Side-chain substitutions in a nanobody against Falsigemmobacter 5-aminolevulic acid synthase

The site on 5-aminolevulic acid synthase from Falsigemmobacter posed a problem of mixed chemistry. Its helices and loops placed leucine, valine and phenylalanine beside amides and carboxylates, so a binder had to cover nonpolar surface while leaving polar groups with water or a hydrogen-bond partner. All structures and binding effects described here were computed, and none was measured.

Target sequence: MKPFVAALALGLMTLSPLQAQEVRGKTYRLGAQAVTVYDHAFLNAEEKATLDLVATNEQALALFVTKPGRYSAMAVSPDDGFIRGGQPVPSAIALSDLESRDAARAAVLKDCNAARKGKKDCLLVLEVAPSS

Starting nanobody sequence: QVQLQESGGGLVQAGGSLRLSCKASGISSSPALMTWYRQAPGKERELVALIFTAFGDRTVDSVKGRFTISRDNVQNTVYLEMNNLKPEDTAVYYCNALEYSSYPDYWGQGTQVTVSS

Backbone model:
């Protein structure tokens, strides 16, 4: 028992570090863009419908696509969401026209975590990239 | 059934201002996306500004700093504040609405804006 307790203290077969289950992204091709939506359980019906609309409607996607060959992302605090009372939540961060996928992810997560009011770390809900 | 009614167009001198309104009726909730388009004579319809409930608003570069879109969710009305108007802004302005659960968008009949030099 002691060796097993010590091994658990190492967090190794915390499979979940593997971790808490990660929501898989679903990727849509819309015009010249690839749009990935992460349908997290914490999102309410309005928030889910909004992300689906962005992924399937070029008018809605125009909010994020301003320069060809660039990357965009959105991060949301699970405690705060991104729509409340029909209004945007300030801690939800959407940035566009970044130089790479990794740059877009890092920027929105950093700004969202700096702005969040809740205790839970921000998660990606949306990514936009050029279609290959 | 959703119906859109634009108002506030008219004749204005260059450098002047107008505020367009688009009132939505027959809806049970605010639309997800409201958009202003314009169509000048002999040209294709072009996007001018949009407002998306979750993400705020955007204007195209040609009107950036001059036009502002806003929404009153209580009255289900979207506004386009147009300042420092130029003759090239002369067009019919159309409002468009897209609901969360509907794929057909809805169009108003348009309102004429004429900017004289």
């Amino acid at each position: 028992m002691k060796p097993f307790v010590a091994a658990l203290a190492l967090g190794l077969m915390t499979l979940s570090p593997l971790q808490a289950q990660e929501v898989r992204g679903k990727t849509y091709r819309l015009g010249a863009q690839a749009v990935t939506v992460y349908d997290h359980a914490f999102l309410n019906a309005e928030e889910k419908a909004t992300l689906d609309l962005v992924a399937t409607n070029e008018q809605a996607l125009a909010l994020f696509v301003t320069k060809p060959g660039r990357y965009s992302a959105m991060a949301v605090s699970p405690d705060d969401g991104f729509i409340r009372g029909g209004q945007p939540v300030p801690s939800a961060i959407a940035l566009s026209d970044l130089e790479s996928r990794d740059a877009a992810r890092a920027a929105v997560l950093k700004d969202c975590n700096a702005a969040r009011k809740g205790k839970k770390d921000c998660l990606l809900v949306l990514e936009v990239a050029p279609s290959s | 059934q959703v119906q859109l009614q634009e108002s506030g167009g008219g004749l204005v001198q260059a450098g002047g201002s107008l505020r367009l309104s688009c009132k939505a009726s027959g809806i049970s909730s605010s639309p997800a996306l409201m958009t202003w388009y314009r169509q000048a004579p002999g040209k294709e319809r072009e996007l001018v500004a949009l407002i998306f409930t979750a993400f705020g608003d955007r204007t195209v570069d040609s009107v950036k700093g001059r036009f502002t879109i806003s929404r009153d969710n209580v009255q289900n009305t979207v506004y386009l504040e147009m300042n420092n108007l130029k003759p090239e802004d002369t067009a019919v302005y159309y409002c468009n609405a897209l609901e969360y659960s509907s794929y057909p968008d809805y169009w108003g009949q348009g309102t004429q804006v004429t900017v004289s030099s």

Residues were numbered sequentially along each chain, without an antibody numbering scheme. All substitutions were in the nanobody, and each variant was built on and compared with the current lead, initially the starting design.

The first variant combined L33Y in CDR1 with Y100M in CDR3. L33 had rested on target Q59 and A60, while Y100 had covered target E46, A49 and T50 and hydrogen-bonded to E46. The pair was disfavored by the calculation. No reliable binding geometry emerged, so added bulk at one position could not be separated from a lost ring and hydroxyl at the other.

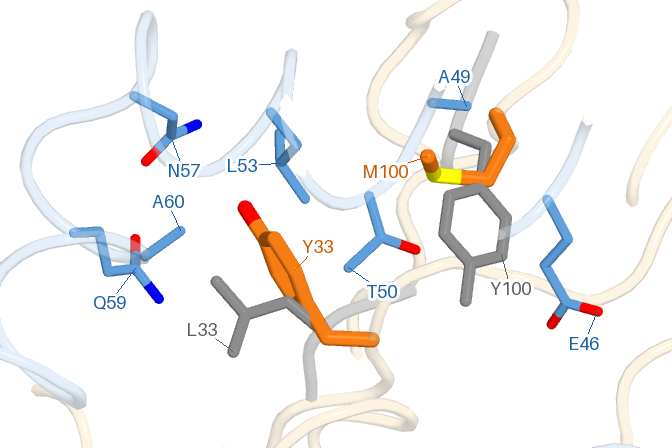
Y100M and L33Y near target E46, T50, Q59 and A60, with old side chains in gray, new ones in orange and target residues in blue. Here and below, any dashes link polar atoms that lie close in one sampled model; only those that persist from model to model count as bonds in the text.

L50V shortened a CDR2 leucine that had only grazed target Q59, A62 and L63. It was predicted to be tolerated, without benefit, and was not adopted. The valine settled against target L63, suggesting that either aliphatic side chain could serve here.

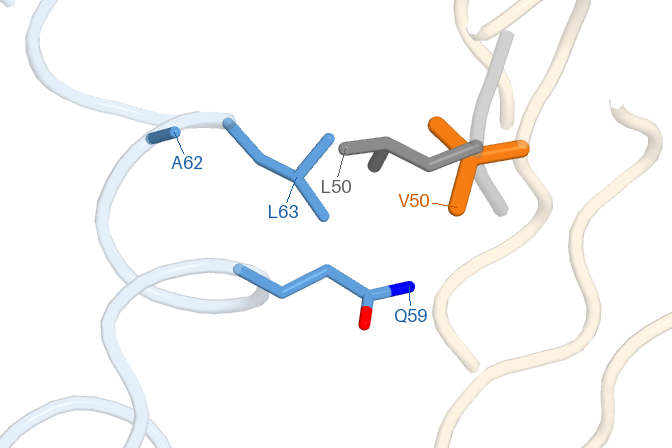
L50V beside target Q59, A62 and L63.

D105E lengthened an acidic CDR3 residue in marginal contact with target Q59. Predicted binding was essentially unchanged, and D105 stayed. The glutamate remained peripheral. Elsewhere, binder Y100 and Y103 gained hydrogen bonds to target T50 and D52, respectively, while Y100 lost its bond to target E46 and binder L98 drew away from target L53 and N57. These shifts may have canceled out.

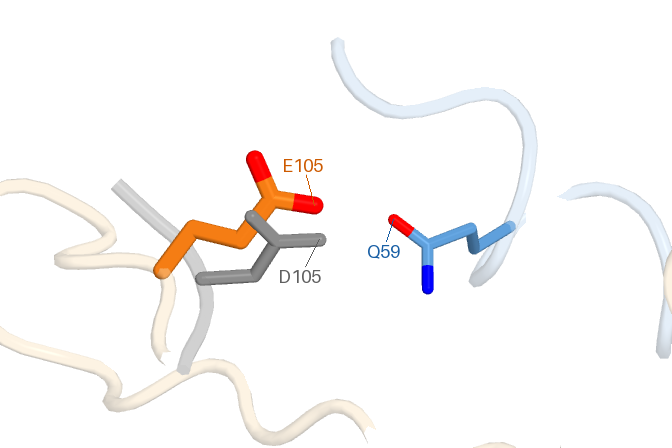
D105E beside target Q59.

The next variant carried L33K, L50F, T53P and N96L. L33 had lain against target Q59 and A60, L50 had brushed the same helix, T53 had met target G86, and N96 had hydrogen-bonded to target Q59. The combination underperformed in silico and could not be placed with confidence. Leucine cannot reproduce the side-chain hydrogen bond of asparagine, although any of the four substitutions could have contributed.

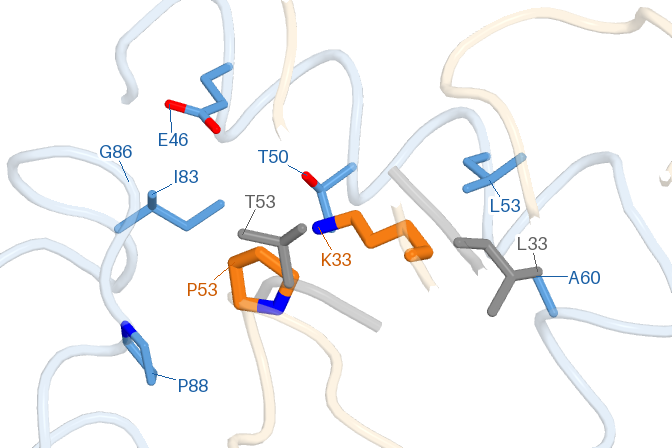
T53P and L33K with target A60, I83, G86 and P88.

T35Y, A54N, F55L and D105T were introduced together. T35 and D105 had skimmed target Q59, A54 had contacted target F82 and I83, and F55 had occupied a pocket formed by target T50, V54, L63, F64, M74 and F82. This variant was expected to be a much weaker binder. Its pose was uncertain, but a polar amide facing nonpolar residues and a bulky ring near target Q59 were plausible liabilities.

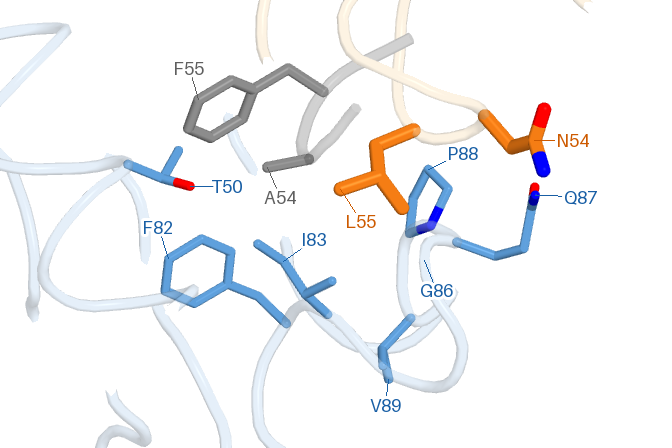
F55L and A54N, superimposed on the current lead's pose, near target T50, F82 and I83.

F52K and F55Q replaced both CDR2 phenylalanines. F52 had covered target T50, L53, V54, A60 and L63, next to the pocket holding F55. The calculation strongly disfavored the pair and gave no dependable complex. Burying a charge and an amide on this largely hydrophobic surface would probably have stripped them of water with little compensation.

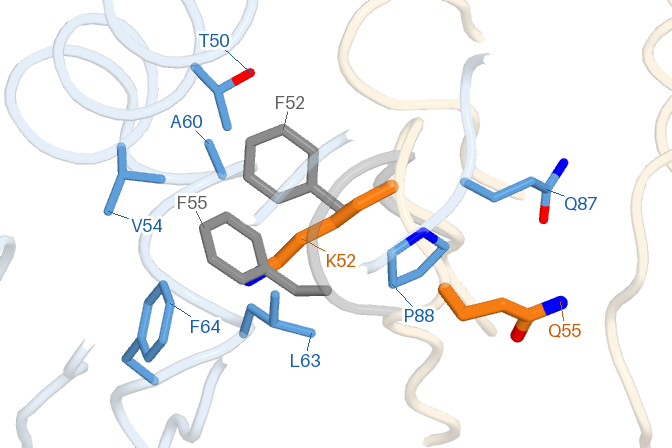
F55Q and F52K, superimposed on the current lead's pose, near target V54, A60, L63 and F64.

Another variant joined T35S, L50Y, T53Y and R58L. T35 and L50 had lightly touched the helix bearing target Q59, and T53 had contacted target G86. R58 had lain along target L63 and T66 while hydrogen-bonding to the backbone of target A62. The result was a poorer predicted binder with no well-defined pose. Removal of the arginine's hydrogen bond was one possible cause, and crowding by the tyrosines another.

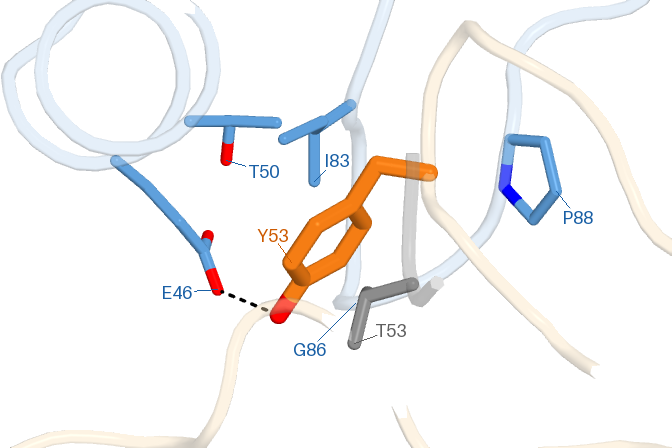
T53Y with target I83, G86 and P88.

A32V enlarged a CDR1 alanine at the edge of target L53. The substitution was predicted to be damaging. No trustworthy contacts were available to explain this, though the branched side chain may have lacked room or altered the loop's shape.

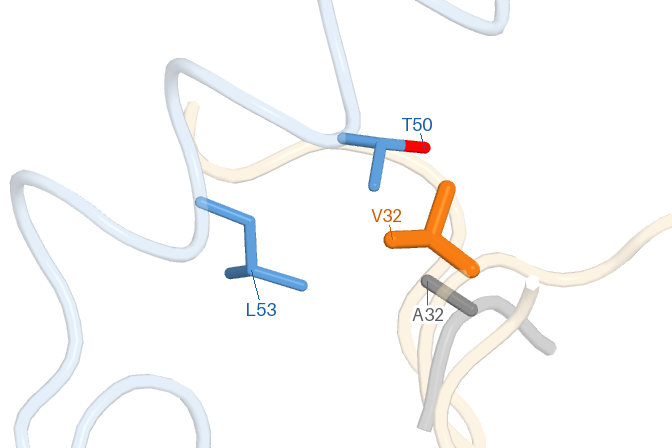
A32V near target T50 and L53.

F55I placed a branched aliphatic residue where the ring had contacted target T50, V54, L63, F64, M74 and F82. It was favored by the calculation and became the current lead. Isoleucine kept all of those partners except V54 and M74. Binder L50 now packed against target A62 and binder Y100 hydrogen-bonded to target T50, although binder A54 lost target F82. A smaller hydrophobic residue may have let neighboring parts of the nanobody seat better.

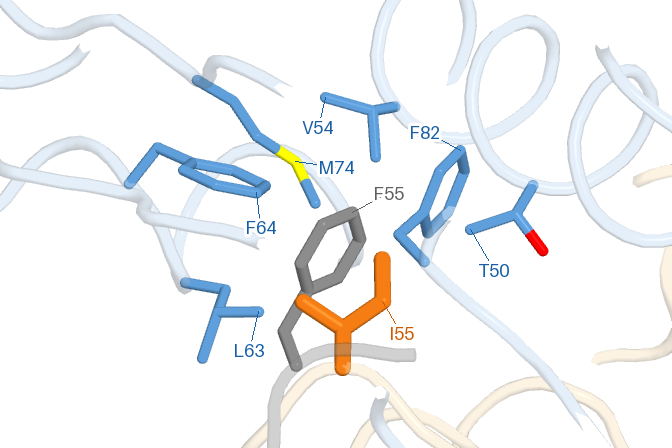
F55I among target T50, V54, L63, F64, M74 and F82.

G56A added a methyl group to the adjacent CDR2 glycine, which had made glancing contact with target L63. The variant underperformed the current lead in silico. Alanine made the same faint contact, so the interface offered no explanation. The loop may have needed a backbone conformation more accessible to glycine.

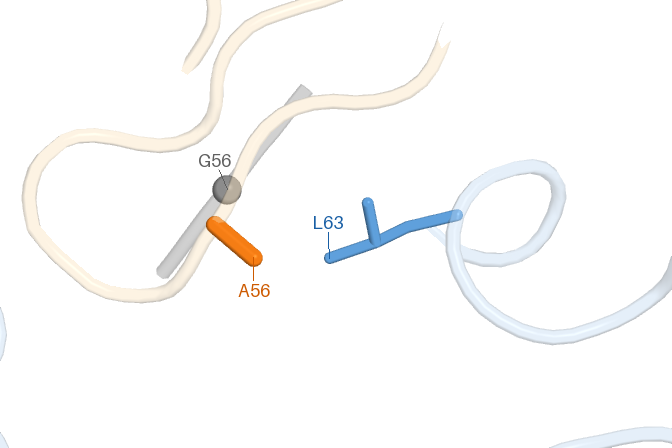
G56A beside target L63.

A32R, L33G, L50R and R58N came as a set. A32 had bordered target L53, L33 had covered target Q59 and A60, L50 had met target A62 and L63, and R58 had engaged target A62, L63 and T66. This was a much poorer predicted binder, and its placement was unresolved. Likely costs included the loss of leucine packing and the shorter reach of asparagine, but none was isolated.

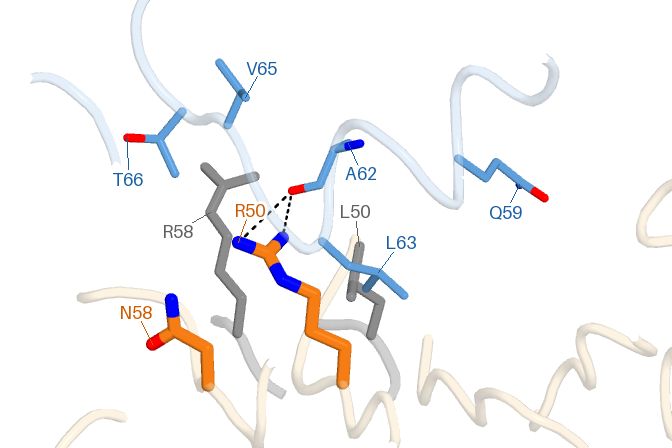
L50R and R58N near target Q59, A62, L63 and T66.

Y100S removed the CDR3 ring that had spanned target E46, A49 and T50 and hydrogen-bonded to T50. The variant was expected to be a weaker binder. Serine made only slight contact with target L53, and was presumably too short to replace the tyrosine's interactions in this background.

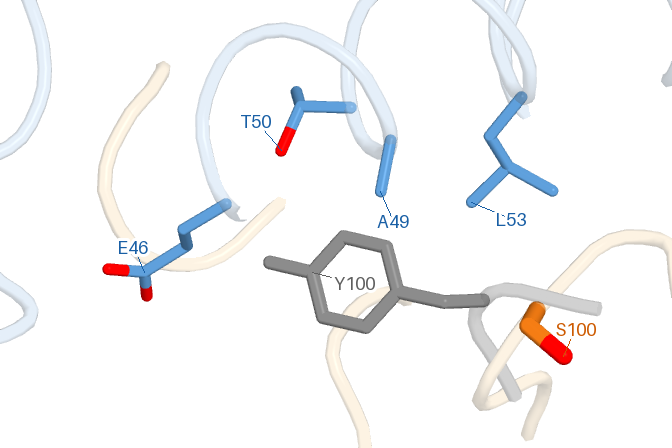
Y100S with target E46, A49, T50 and L53.

L33F, T53N, E99T and Y100G were then combined. L33 had rested on target Q59 and A60 and Y100 on target E46, A49 and T50, whereas T53 and E99 had no consistent partner in the current lead. The set was predicted to be severely damaging, and no convincing pose was found. Crowding at binder position 33 may have compounded the loss of the tyrosine.

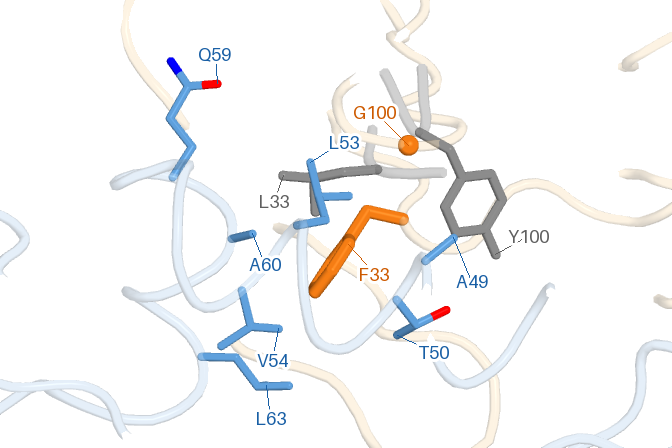
L33F and Y100G with target A49, T50, Q59 and A60.

F52I and A54G reduced the size of two CDR2 residues. F52 had spread across the target helices from T50 to L63, and A54 had contacted target I83. The pair outperformed the current lead in silico by a wide margin and was carried forward with F55I. I52 retained target A60 and L63, while G54 lay loosely near target M74, F82, I83, P88 and A92. Binder T53 gained packing on target I83 and binder I55 on target M74, although CDR3 lost its contact with target N57 and its hydrogen bond to target T50. Together, the smaller residues may have let CDR2 fit more closely into the hydrophobic patch.

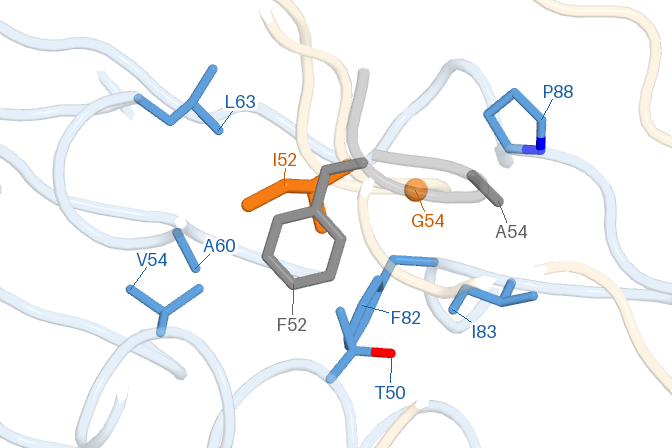
F52I and A54G with target A60, L63, F82 and I83.

S30P, T53L, L98I and Y100S altered all three CDRs. S30 had lacked a stable partner, T53 had contacted target I83, and L98 had contacted target L53. Y100 had covered target E46, A49 and T50, hydrogen-bonding to E46. The combination was predicted to be advantageous and was adopted. Binder L53 lay against target I83 and Q87, I98 kept target L53, P30 grazed target E46 and G86, and S100 brushed target A49 and L53. Binder Y37 and S101 gained packing on target Q59 and L53, respectively. Because Y100S alone had been disfavored, the accompanying substitutions or the remodeled CDR2 probably offset its cost.

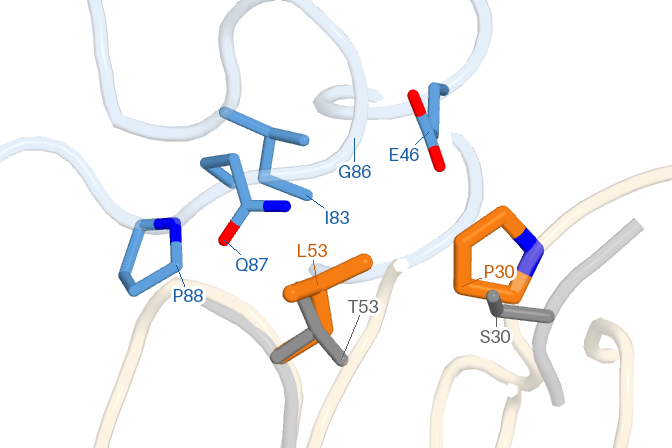
T53L and S30P near target E46, I83, G86 and Q87.

This last variant was the best overall and a far better predicted binder than the starting design, with a confidently modeled interface. It carried S30P, F52I, T53L, A54G, F55I, L98I and Y100S.

Final nanobody sequence: QVQLQESGGGLVQAGGSLRLSCKASGISSPPALMTWYRQAPGKERELVALIILGIGDRTVDSVKGRFTISRDNVQNTVYLEMNNLKPEDTAVYYCNAIESSSYPDYWGQGTQVTVSS

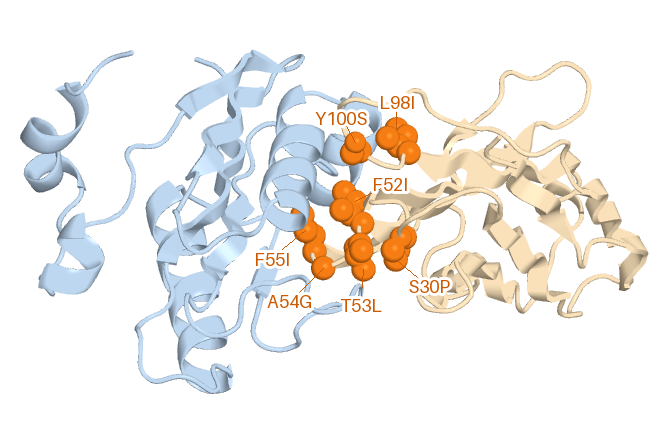
The final complex, with the target in pale blue, the nanobody in pale orange and side chains that differ from the start as orange spheres.

Overall, the predictions favored a compact, hydrophobic CDR2. Binder I52 and I55 covered the target patch around A60, L63, F64, M74 and F82, binder L53 reached target I83, and glycines occupied binder positions 54 and 56. Leucine or valine served at binder position 50, and aliphatic residues at 33 and 98 met the target helices. Polar side chains belonged where they had partners: binder T35, Y37 and N96 hydrogen-bonded to target Q59, R58 to the backbone of target A62, and S101 to target D52.

The calculations argued against enlarging binder A32 or G56 and against trimming Y100 to serine on its own. Less directly, since the evidence came from combined substitutions, they also disfavored charged or polar residues at binder positions 52 and 55, aromatic or charged residues at 33 and 50, and removal of the hydrogen-bonding groups at 58 and 96.